# Reading an antibody interface on a phage tail collar domain protein

The target was a bacterial phage tail collar domain-containing protein, and the binder was an antibody Fv, with a heavy chain (HC) and a light chain (LC). Residues are numbered sequentially along each chain as shown.

Target: MEAYIGTIQLFAGNYAPKDWAFCDGKLLNIRGNEAIFSIIGTQYGGDGHTTFALPNLPNVGDTRYIFCMVGIYPPRE

Starting design: VH: EVHLLESGGNLVQPGGSLRLSCAASGFTKNIKEMSWVRQAPGKGLEWVSGVFNDDTLKDYADAVKGRFTITRDNSKNTLYLQMNSLRAEDTAIYYCAKYGFIGTRLGLVSWGQGTLVTVSS VL: DIQMTQSPSSLSASVGDRVTITCQASQDIDSYTAWYQQKPGKAPELRIYDSTKLFTGVPSRFSGSGSGTDFTFTISSLQPEDIATYYCQQHDFVVLTFGPGTKVDIK

Co-folded model of the target and the binder:
């Protein structure tokens, strides 16, 4: 099942699935991640010139939030 | 399917001003990731300016910085290029183009037909 | 300010020939390169993105390769409809740079 880029879900595993990343506030290079940057910008951090950040979301019990890195580009409206 | 239509190309004298428009249609989404690319007669493609995201990022080729301004009106799905202090070397067909994303990568996936700007005395 | 060069500037080949065009960047651009085809009197059209990937609807005779600074565009069997000028292009975020183009004709 393919998700929209930027979809956030809770996940019970110890490592993020392929094409997903944990929402741990990691800085990412904008180059190579332009689609993600176009969706979330710097609202979670980064300098907006070379970097931006993923959301930093606390665990829910034994589960962690994952962020869809590769998927369908979400249409606007 | 995205359709892009440039307009506003004209003959102007050096030092003059002109505003180009690029109307987007056949698309349910905005014009956030768009670019202007020009091509002088008999020459290659030259990127002029682009906008990315919600206008948080925009940039210009060195040859046009300070003279050209890229703007957009999301309510009309239209991208603009305000060209001031025009010079003979700005003579070209001006294309607007839409960035597309496949996964996290991008390229110019849709192009308009172009509008001709001629700068001469 | 990345500079792009292309070689050759023009070529003529026969139908069925293998055609190869090269492009060089002035600095390492990883695989963030695209190739465009521009037929006479028409707007450019995307053919290859991310150095090696065919855009939707592009015939399989087109291919791309390379990373870093050196990139190659290949037409495995030239067809009459492939008469065009071909441009490589890199992006550094919102900024784009095109190569000077390679004109391809049929003998």
């Amino acid at each position: 099942m393919e998700a929209y880029i930027g979809t956030i879900q809770l996940f019970a595993g110890n490592y993020a699935p392929k094409d997903w990343a944990f929402c741990d506030g990691k800085l990412l290079n904008i180059r190579g991640n332009e689609a993600i940057f176009s969706i979330i910008g710097t609202q979670y951090g980064g300098d907006g010139h070379t970097t931006f950040a993923l959301p930093n979301l606390p665990n829910v019990g034994d589960t962690r939030y994952i962020f869809c890195m590769v998927g369908i580009y979400p249409p606007r409206e | 399917e995205v359709h892009l239509l440039e307009s506003g190309g004209n003959l102007v004298q050096p030092g003059g001003s002109l505003r180009l428009s690029c109307a987007a249609s056949g698309f349910t989404k905005n014009i956030k990731e768009m670019s202007w690319v020009r091509q002088a007669p008999g020459k290659g493609l030259e990127w002029v300016s682009g906008v990315f995201n919600d206008d948080t990022l925009k940039d210009y080729a060195d040859a046009v910085k300070g003279r050209f301004t890229i703007t957009r009106d999301n309510s009309k799905n239209t991208l603009y290029l305000q060209m001031n202090s025009l010079r003979a070397e700005d003579t070209a067909i001006y294309y607007c183009a839409k960035y597309g994303f496949i996964g996290t990568r991008l390229g110019l996936v849709s192009w308009g037909q172009g509008t001709l700007v001629t700068v001469s005395s | 300010d990345i500079q792009m060069t292309q070689s050759p500037s023009s070529l003529s080949a026969s139908v069925g020939d293998r055609v190869t065009i090269t492009c060089q960047a002035s600095q390492d651009i990883d695989s963030y390169t695209a190739w465009y085809q521009q037929k006479p009197g028409k707007a450019p059209e995307l053919r290859i993105y991310d150095s090696t990937k065919l855009f939707t609807g592009v015939p399989s005779r087109f291919s791309g390769s390379g990373s870093g600074t050196d990139f190659t565009f290949t037409i495995s069997s030239l067809q009459p409809e492939d008469i065009a000028t071909y441009y490589c292009q890199q992006h550094d975020f919102v900024v784009l740079t095109f190569g000077p183009g390679t004109k391809v004709d049929i003998k």

The starting design sat over a short target helix (E34, A35, F37, S38) and the loops around it. From the heavy chain, F52 and L57 in CDR-H2 and F101 and L106 in CDR-H3 lay against the helix, and F101 also reached target Y73. HC T104 hydrogen-bonded to the backbone of G32, and its own backbone paired with that of E34. HC K32 in CDR-H1 pressed on target R76, positive against positive. From the light chain, I29 and Y32 in CDR-L1 covered R31, H91 in CDR-L3 hydrogen-bonded to E34, and F93 lay on I30 and F37.

Every structure and every verdict on binding below was computed, never measured, so whether any of these designs truly binds is unknown. Each round tested one or more substitutions on the current lead, the best design so far.

## Round 1: HC T104N / LC Y32F / LC F93G

Three contact residues changed at once. HC T104 held the backbone of G32 and E34, LC Y32 lay on R31 and G32, and LC F93 covered I30 and F37.

Predicted affinity rose sharply, and all three substitutions were carried forward. In the model, HC N104 nestled against I5 and V70 and its side chain hydrogen-bonded to the backbone of M69 and G71. LC F32 kept its predecessor's neighbors, while LC G93 offered a backbone hydrogen bond to E34. HC N53 and R105 also gained hydrogen bonds, to the backbone of S38 and G32. Asparagine's polar amide probably suits a loop with exposed backbone groups, but the round could not divide the credit.

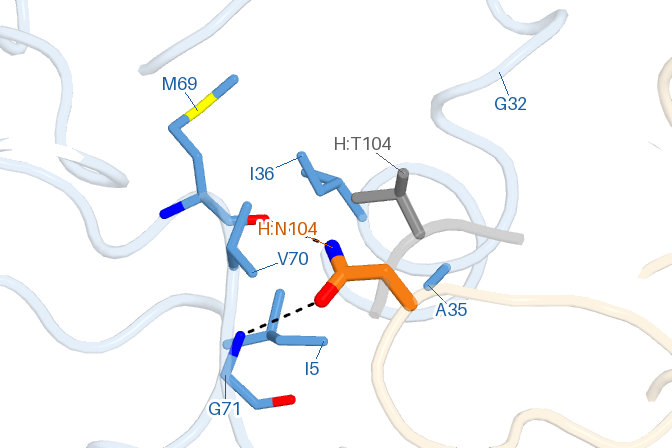
HC T104N near target residues I5, M69, V70 and G71, with the old side chain in gray, the new one in orange and the target in blue. The close-ups each come from a single predicted structure, whose polar contacts are dashed; the text counts only contacts that most of the models share.

## Round 2: LC F32Y

This substitution put tyrosine back at LC 32 in CDR-L1, leaving the rest of the current lead alone. The phenylalanine there rested on R31 and G32.

Predicted affinity fell steeply, so F32 stayed. Tyrosine kept G32 but lost its contact with R31, and across the interface HC F52 let go of E34. The two side chains differ only by a hydroxyl, so the likely inference is that this spot favors a ring without a polar group. The contacts alone hardly account for so large a drop.

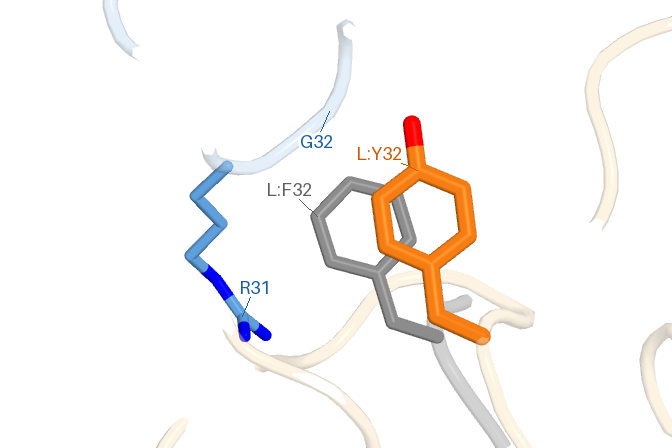
LC F32Y beside target residues R31 and G32.

## Round 3: HC T28G / HC F101Y / LC D28S

HC T28, in CDR-H1, made a backbone hydrogen bond to E77. HC F101, in CDR-H3, filled a patch formed by E34, A35, S38 and Y73. LC D28, in CDR-L1, only grazed R31.

The outcome was a large fall in predicted affinity, and the current lead was kept. The model gave no dependable placement for the variant, so its new contacts cannot be read. One possible cause is the tyrosine hydroxyl, which would bring a polar group into a patch that phenylalanine filled without one. The other two changes may have contributed as well.

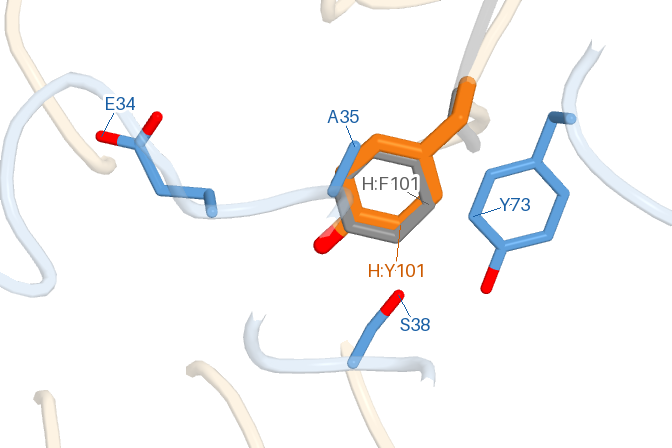
HC F101Y at the patch formed by target residues E34, A35, S38 and Y73.

## Round 4: HC K29N / LC F32N / LC G93R

Here the old residues were HC K29, whose backbone hydrogen-bonded to E77, LC F32, lying on R31 and G32, and LC G93, whose backbone hydrogen-bonded to E34.

Predicted affinity dropped by a wide margin, and none of the three was adopted. Again the binding mode was too uncertain to interpret. Asparagine at LC 32 would replace a broad nonpolar ring with a small polar side chain, a plausible loss, though the round did not test it separately from its partners.

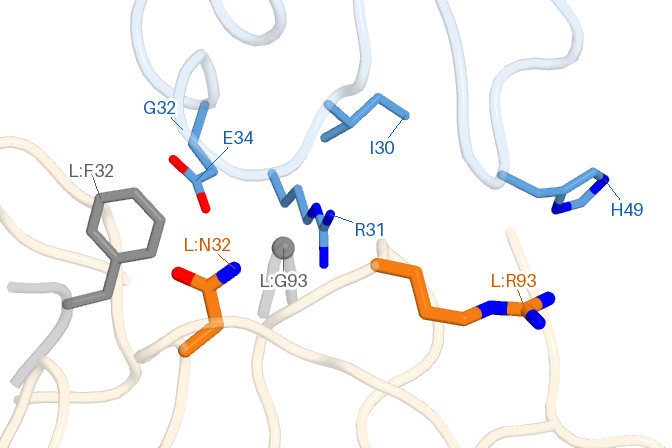
LC G93R and F32N near target residues I30, R31, G32, E34 and H49.

## Round 5: HC N104R

This was a single substitution in CDR-H3. N104 touched I5 and V70, and its side chain hydrogen-bonded to the backbone of M69 and G71.

Arginine brought a severe fall in predicted affinity, so N104 was retained. The model could not place the variant reliably. With nothing else changed, the loss belongs to this position. Arginine is much larger than asparagine and carries a charge, which probably fits poorly beside nonpolar I5 and V70.

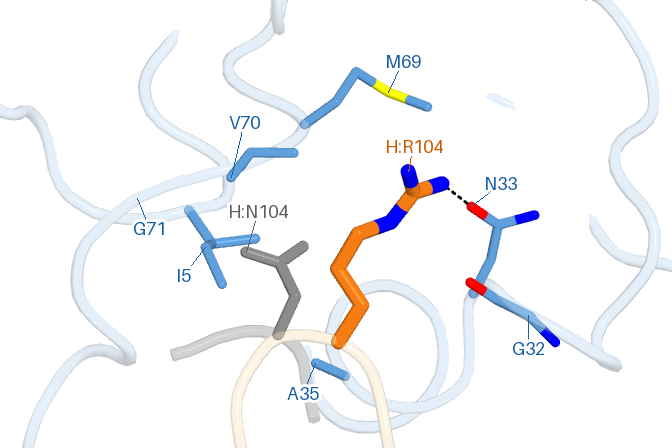
HC N104R near target residues I5, M69, V70 and G71.

## Round 6: HC F101M / HC L106D

Both substitutions fell in CDR-H3. F101 occupied the patch of E34, A35, S38 and Y73, while L106 made only slight contact with E34 in the current lead.

Predicted affinity went down heavily, and the pair was dropped. No trustworthy arrangement emerged for the new side chains. Aspartate at HC 106 would set a negative charge near negatively charged E34, a likely source of repulsion, but the change at F101 cannot be excluded.

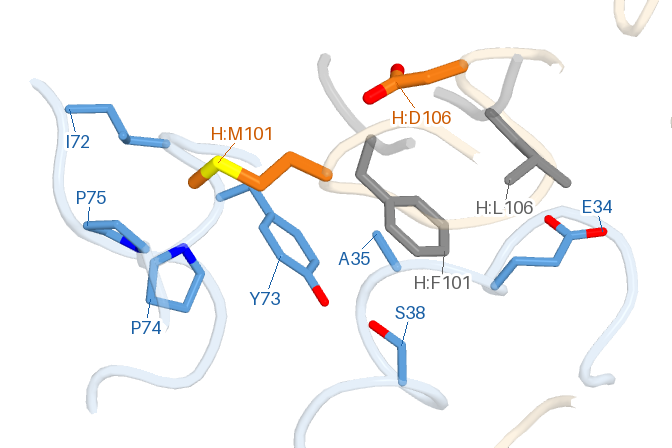
HC F101M and L106D near target residues E34, A35, S38 and Y73, with the variant laid onto the earlier design's pose.

## Round 7: HC E33G / HC F101L

HC E33, in CDR-H1, formed a salt bridge with R76. Its partner in this round, HC F101, covered E34, A35, S38 and Y73.

The result was another large decline in predicted affinity, leaving the current lead in place. The variant's pose was not predicted with confidence. Glycine has no side chain with which to form the salt bridge, so losing that charge pairing is a reasonable suspect, alongside the loss of the phenylalanine ring.

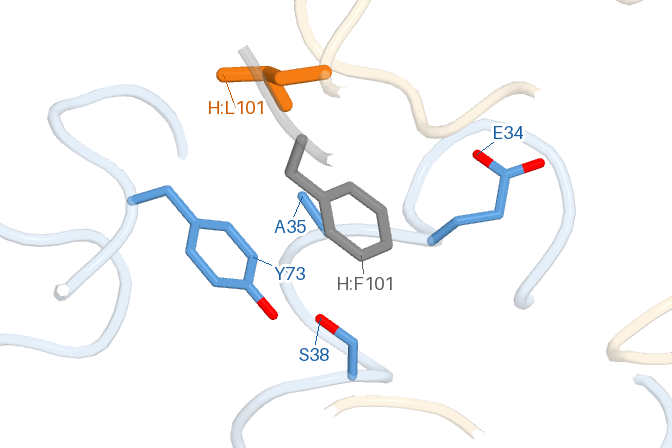
HC F101L at target residues E34, A35, S38 and Y73.

## Round 8: LC D92E

One residue changed, in CDR-L3. LC D92 lay against R31 and formed a salt bridge with it. Glutamate keeps the negative charge and adds one methylene of length.

Predicted affinity rose, and E92 joined the current lead. The new side chain still rested on R31, although the salt bridge was not registered in this model. Elsewhere, HC K98 no longer sat close to R76, which eased a clash of like charges. That relief may have helped, but the contacts at LC 92 itself do not explain the gain.

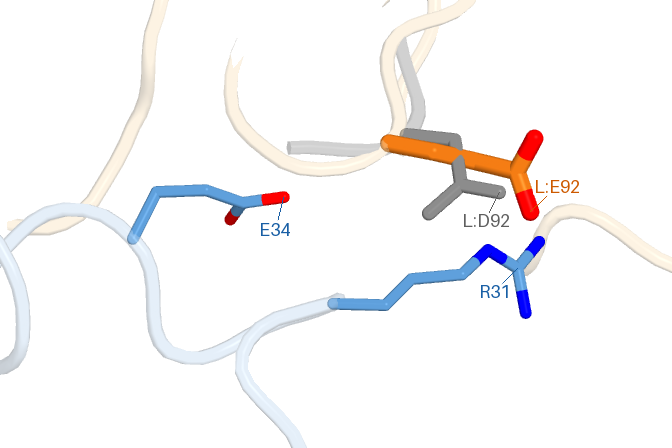
LC D92E near target residues R31 and E34.

## Round 9: HC I31K

HC I31, in CDR-H1, had no lasting contact with the target. The substitution exchanged a nonpolar side chain for a long, positively charged one.

Predicted affinity fell, by a moderate amount, and I31 was kept. Lysine made no lasting contact either, so the contacts offer no explanation. The result shows that a position can matter to the prediction without touching the target.

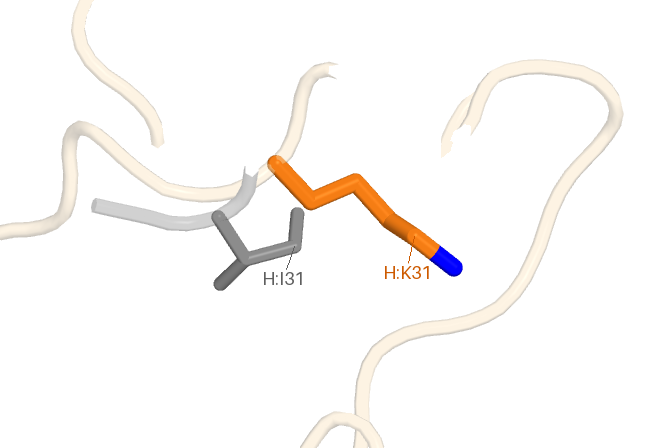
HC I31K, with no target residue close enough to be drawn.

## Round 10: HC K32Y / HC F101L / HC L106M

HC K32 lay on R76, HC F101 filled its patch of E34, A35, S38 and Y73, and HC L106 skimmed E34.

Together these changes cut predicted affinity severely, and all three were set aside. The model reached no reliable pose. Leucine lacks the aromatic ring of phenylalanine and may have filled the patch less well, but this round alone cannot say which change did the harm.

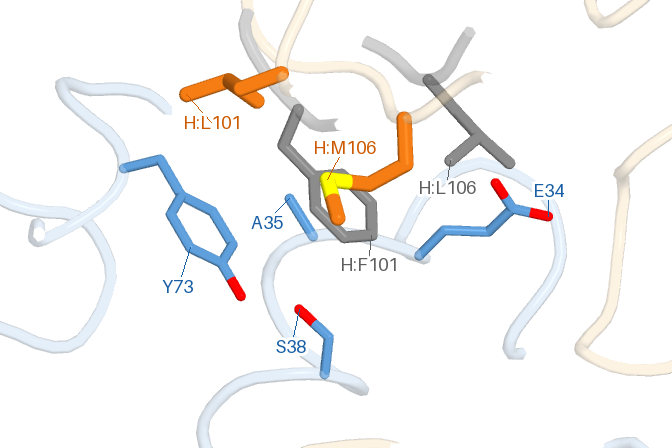
HC F101L and L106M near target residues E34, A35, S38 and Y73.

## Round 11: LC I29W / LC D30W / LC H91F

Two tryptophans entered CDR-L1 and a phenylalanine entered CDR-L3. LC I29 brushed R31, LC D30 had no stable contact, and LC H91 hydrogen-bonded to E34.

Predicted affinity suffered a large loss, so the light chain of the current lead was left as it was. The contacts of the variant could not be resolved. Phenylalanine's side chain cannot form the hydrogen bond that histidine gave E34, which is one probable cost. The bulk of two tryptophans may be another.

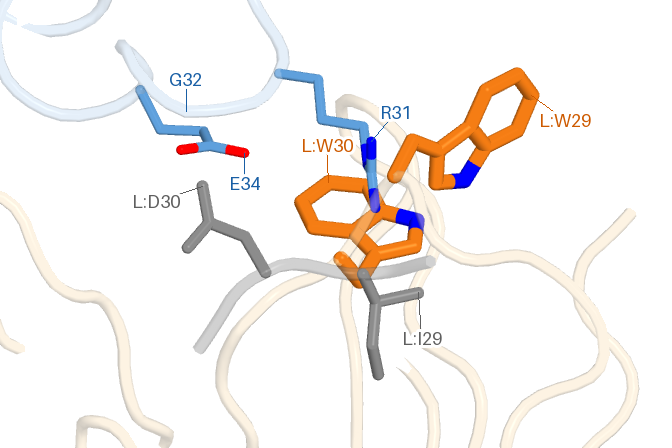
LC D30W and I29W near target residues R31, G32 and E34, with the variant laid onto the earlier design's pose.

## Round 12: HC L57I / HC F101L

HC L57, in CDR-H2, sat on F37. HC F101 lay across E34, A35, S38 and Y73.

This pair sent predicted affinity down sharply, and neither substitution was kept. The binder adopted a different pose, in which I57 touched F37, S38 and G41 but L101 retained only Y73. The broader contact at HC 57 evidently did not compensate. Leucine's lack of a ring may have weakened the hold on the helix.

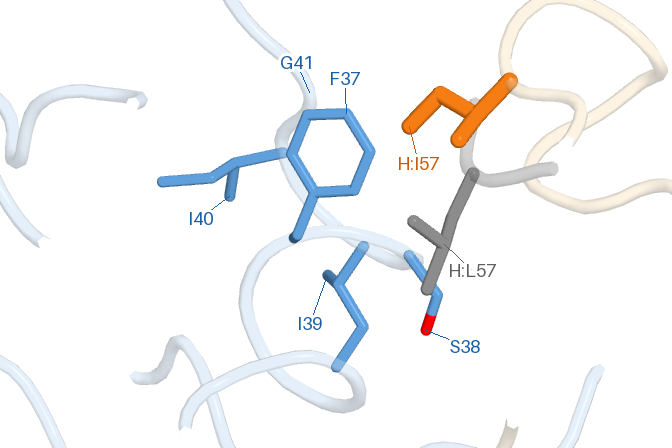
HC L57I near target residues F37, S38, I39, I40 and G41, with the old binder laid onto the new pose.

## Round 13: HC F27I / HC F101L / HC L106F

HC F27, in CDR-H1, had no stable contact. HC F101 covered the E34, A35, S38 and Y73 patch, and HC L106 met E34 only lightly.

The predicted affinity was far lower, and the current lead stood. F106 now covered the very patch that F101 had held, while L101 kept Y73 alone. New contacts appeared from HC D59 to H49 and from LC E92 to T50, but HC N104 lost I5, V70 and its hydrogen bond to M69. Moving the aromatic ring to HC 106 probably cost more at N104 than it returned.

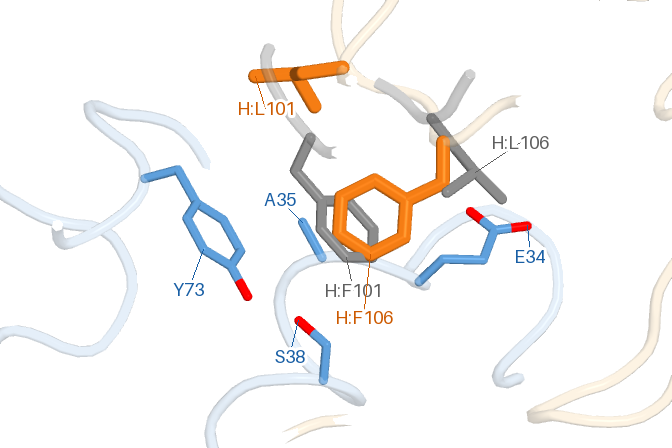
HC F101L and L106F at target residues E34, A35, S38 and Y73.

## Round 14: HC F101H / LC D30Y / LC E92Q

HC F101 again started on E34, A35, S38 and Y73. LC D30 had no stable contact, and LC E92 lay on R31.

Predicted affinity collapsed relative to the current lead, which remained unchanged. The variant's placement was too doubtful to yield contacts. Glutamine is close to glutamate in size but neutral, so it would give up a favorable charge beside R31. That is a plausible part of the loss, not an isolated one.

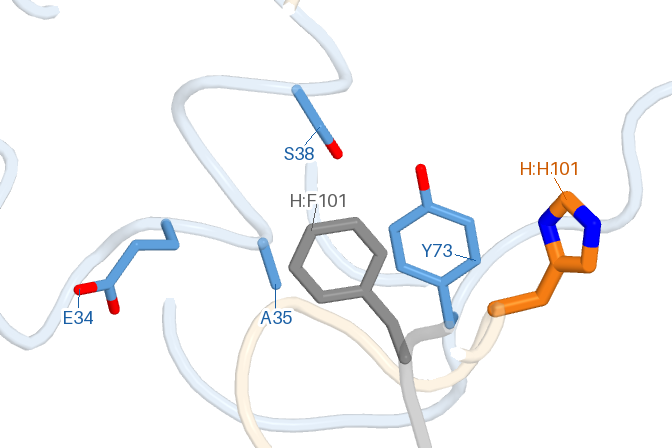
HC F101H near target residues E34, A35, S38 and Y73, with the variant laid onto the earlier design's pose.

## Round 15: HC K32Y / HC L106M

This round paired two substitutions from round 10 and left F101 intact. HC K32 lay on R76, and HC L106 was just within reach of E34.

Predicted affinity rose, and both changes entered the current lead. Y32 still covered R76, and M106 made firmer contact with E34. Replacing lysine probably helped by removing a positive charge beside R76, though the two gains were not separated. The comparison with round 10 is instructive: adding F101L to this same pair turned a predicted gain into a large predicted loss.

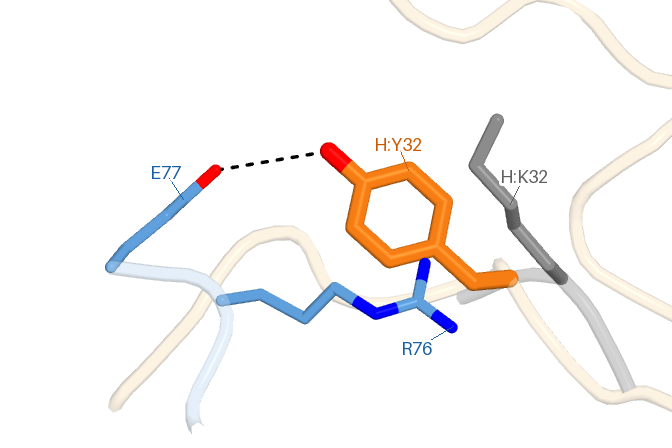
HC K32Y near target residues R76 and E77.

## Round 16: HC I31K / HC K58T / HC V109A

None of the three old residues, in CDR-H1, CDR-H2 and CDR-H3 respectively, had a lasting contact with the target.

Even so, predicted affinity fell greatly, and the current lead was retained. K31 gained a backbone hydrogen bond to R76, HC N53 one to the backbone of S38, and HC D59 one to H49, while HC L57 lost G41. More hydrogen bonds did not mean a better prediction. Lysine's positive charge near R76 may have been unfavorable, but the contacts do not explain the size of the drop.

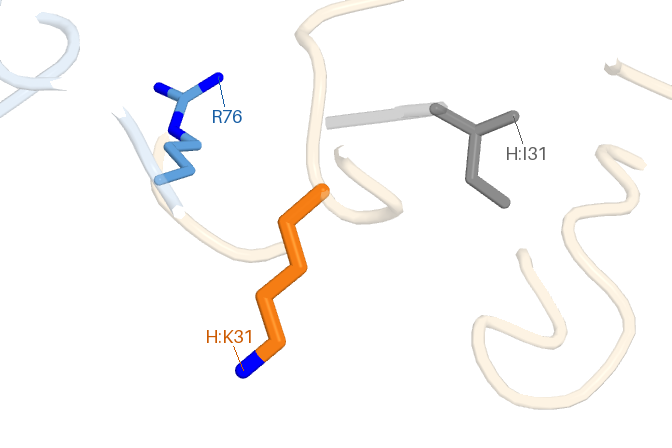
HC I31K near target residue R76, with the old binder laid onto the new pose.

## Round 17: HC I31K / HC L57I / HC F101L

HC I31 was without a stable contact, HC L57 rested on F37 and G41, and HC F101 held E34, A35, S38 and Y73.

Predicted affinity again fell by a large amount, and nothing was carried forward. The pose shifted. I57 spread over F37, S38, I39, I40 and G41, yet L101 left its patch entirely for I72 and P75, and K31 merely approached R76. Losing the aromatic anchor on the helix is the likeliest reason, with the other two changes as possible contributors.

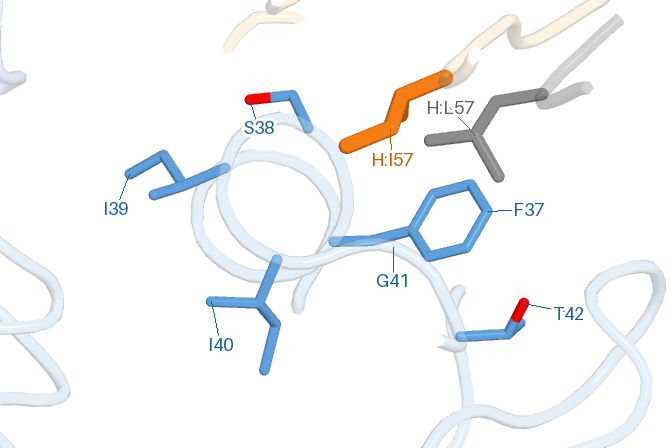
HC L57I near target residues F37, S38, I39, I40, G41 and T42.

## Round 18: HC N53Y / LC I29M

HC N53, in CDR-H2, lay on R76, and LC I29, in CDR-L1, lay on R31.

Predicted affinity fell, though less drastically than in many other rounds, and both old residues stayed. Y53 and M29 each had weaker contact with their arginines. Hydrogen bonds to R31 from LC Q90 and from the backbone of LC H91 also vanished. The larger tyrosine may have fitted less well than asparagine, but the pair was not tested apart.

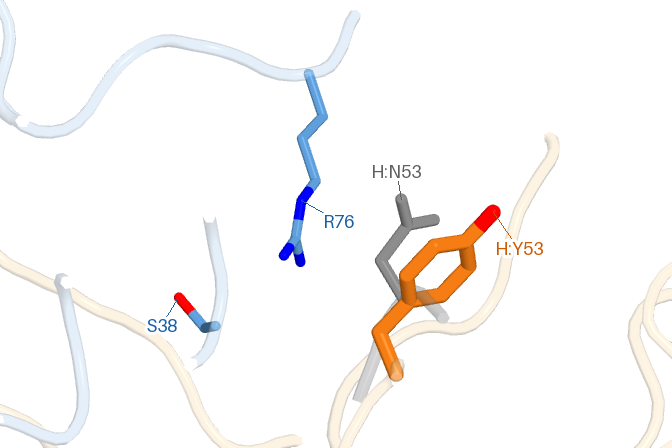
HC N53Y near target residues S38 and R76.

## The best design

The lead from round 15 was the overall best. It differed from the start by HC K32Y/T104N/L106M and LC Y32F/D92E/F93G. Its predicted affinity was far above that of the starting design, and its interface was modelled with confidence, including a salt bridge between LC E92 and R31.

Best design: VH: EVHLLESGGNLVQPGGSLRLSCAASGFTKNIYEMSWVRQAPGKGLEWVSGVFNDDTLKDYADAVKGRFTITRDNSKNTLYLQMNSLRAEDTAIYYCAKYGFIGNRMGLVSWGQGTLVTVSS VL: DIQMTQSPSSLSASVGDRVTITCQASQDIDSFTAWYQQKPGKAPELRIYDSTKLFTGVPSRFSGSGSGTDFTFTISSLQPEDIATYYCQQHEGVVLTFGPGTKVDIK

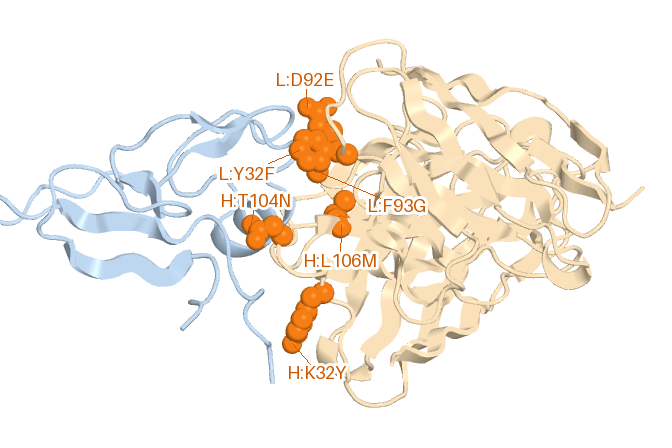
The whole final complex, with the target in pale blue, the binder in pale orange and the side chains that differ from the start as orange spheres.

## What this target wants from a binder

The predictions favor a nonpolar aromatic ring at HC 101, set against E34, A35, S38 and Y73. Tyrosine, methionine, leucine and histidine all appeared in designs that fell far. Only leucine's harm was separated from its partners, by comparing rounds 10 and 15.

HC 104 favors asparagine, small and polar, between I5, V70 and the backbone of M69 and G71; arginine alone was strongly disfavored. LC 32 favors phenylalanine over tyrosine, a contrast also tested alone. At LC 92, glutamate beat aspartate beside R31, while neutral glutamine failed only in company.

Around R76, the predictions favor E33 for its negative charge and tyrosine over lysine at HC 32, with the doubt that both came from combined rounds. Extra positive charge at HC 31 is best avoided. Near E34, methionine at HC 106 did well alongside Y32, whereas aspartate and phenylalanine appeared only in losing combinations. Glycine at LC 93 and histidine at LC 91 are worth keeping for their hydrogen bonds to E34, and leucine at HC 57 for its place on F37, though none of these was tested alone.

The broadest lesson is to protect the anchors first. New contacts elsewhere repeatedly failed to make up, in the predictions, for disturbing F101 or N104.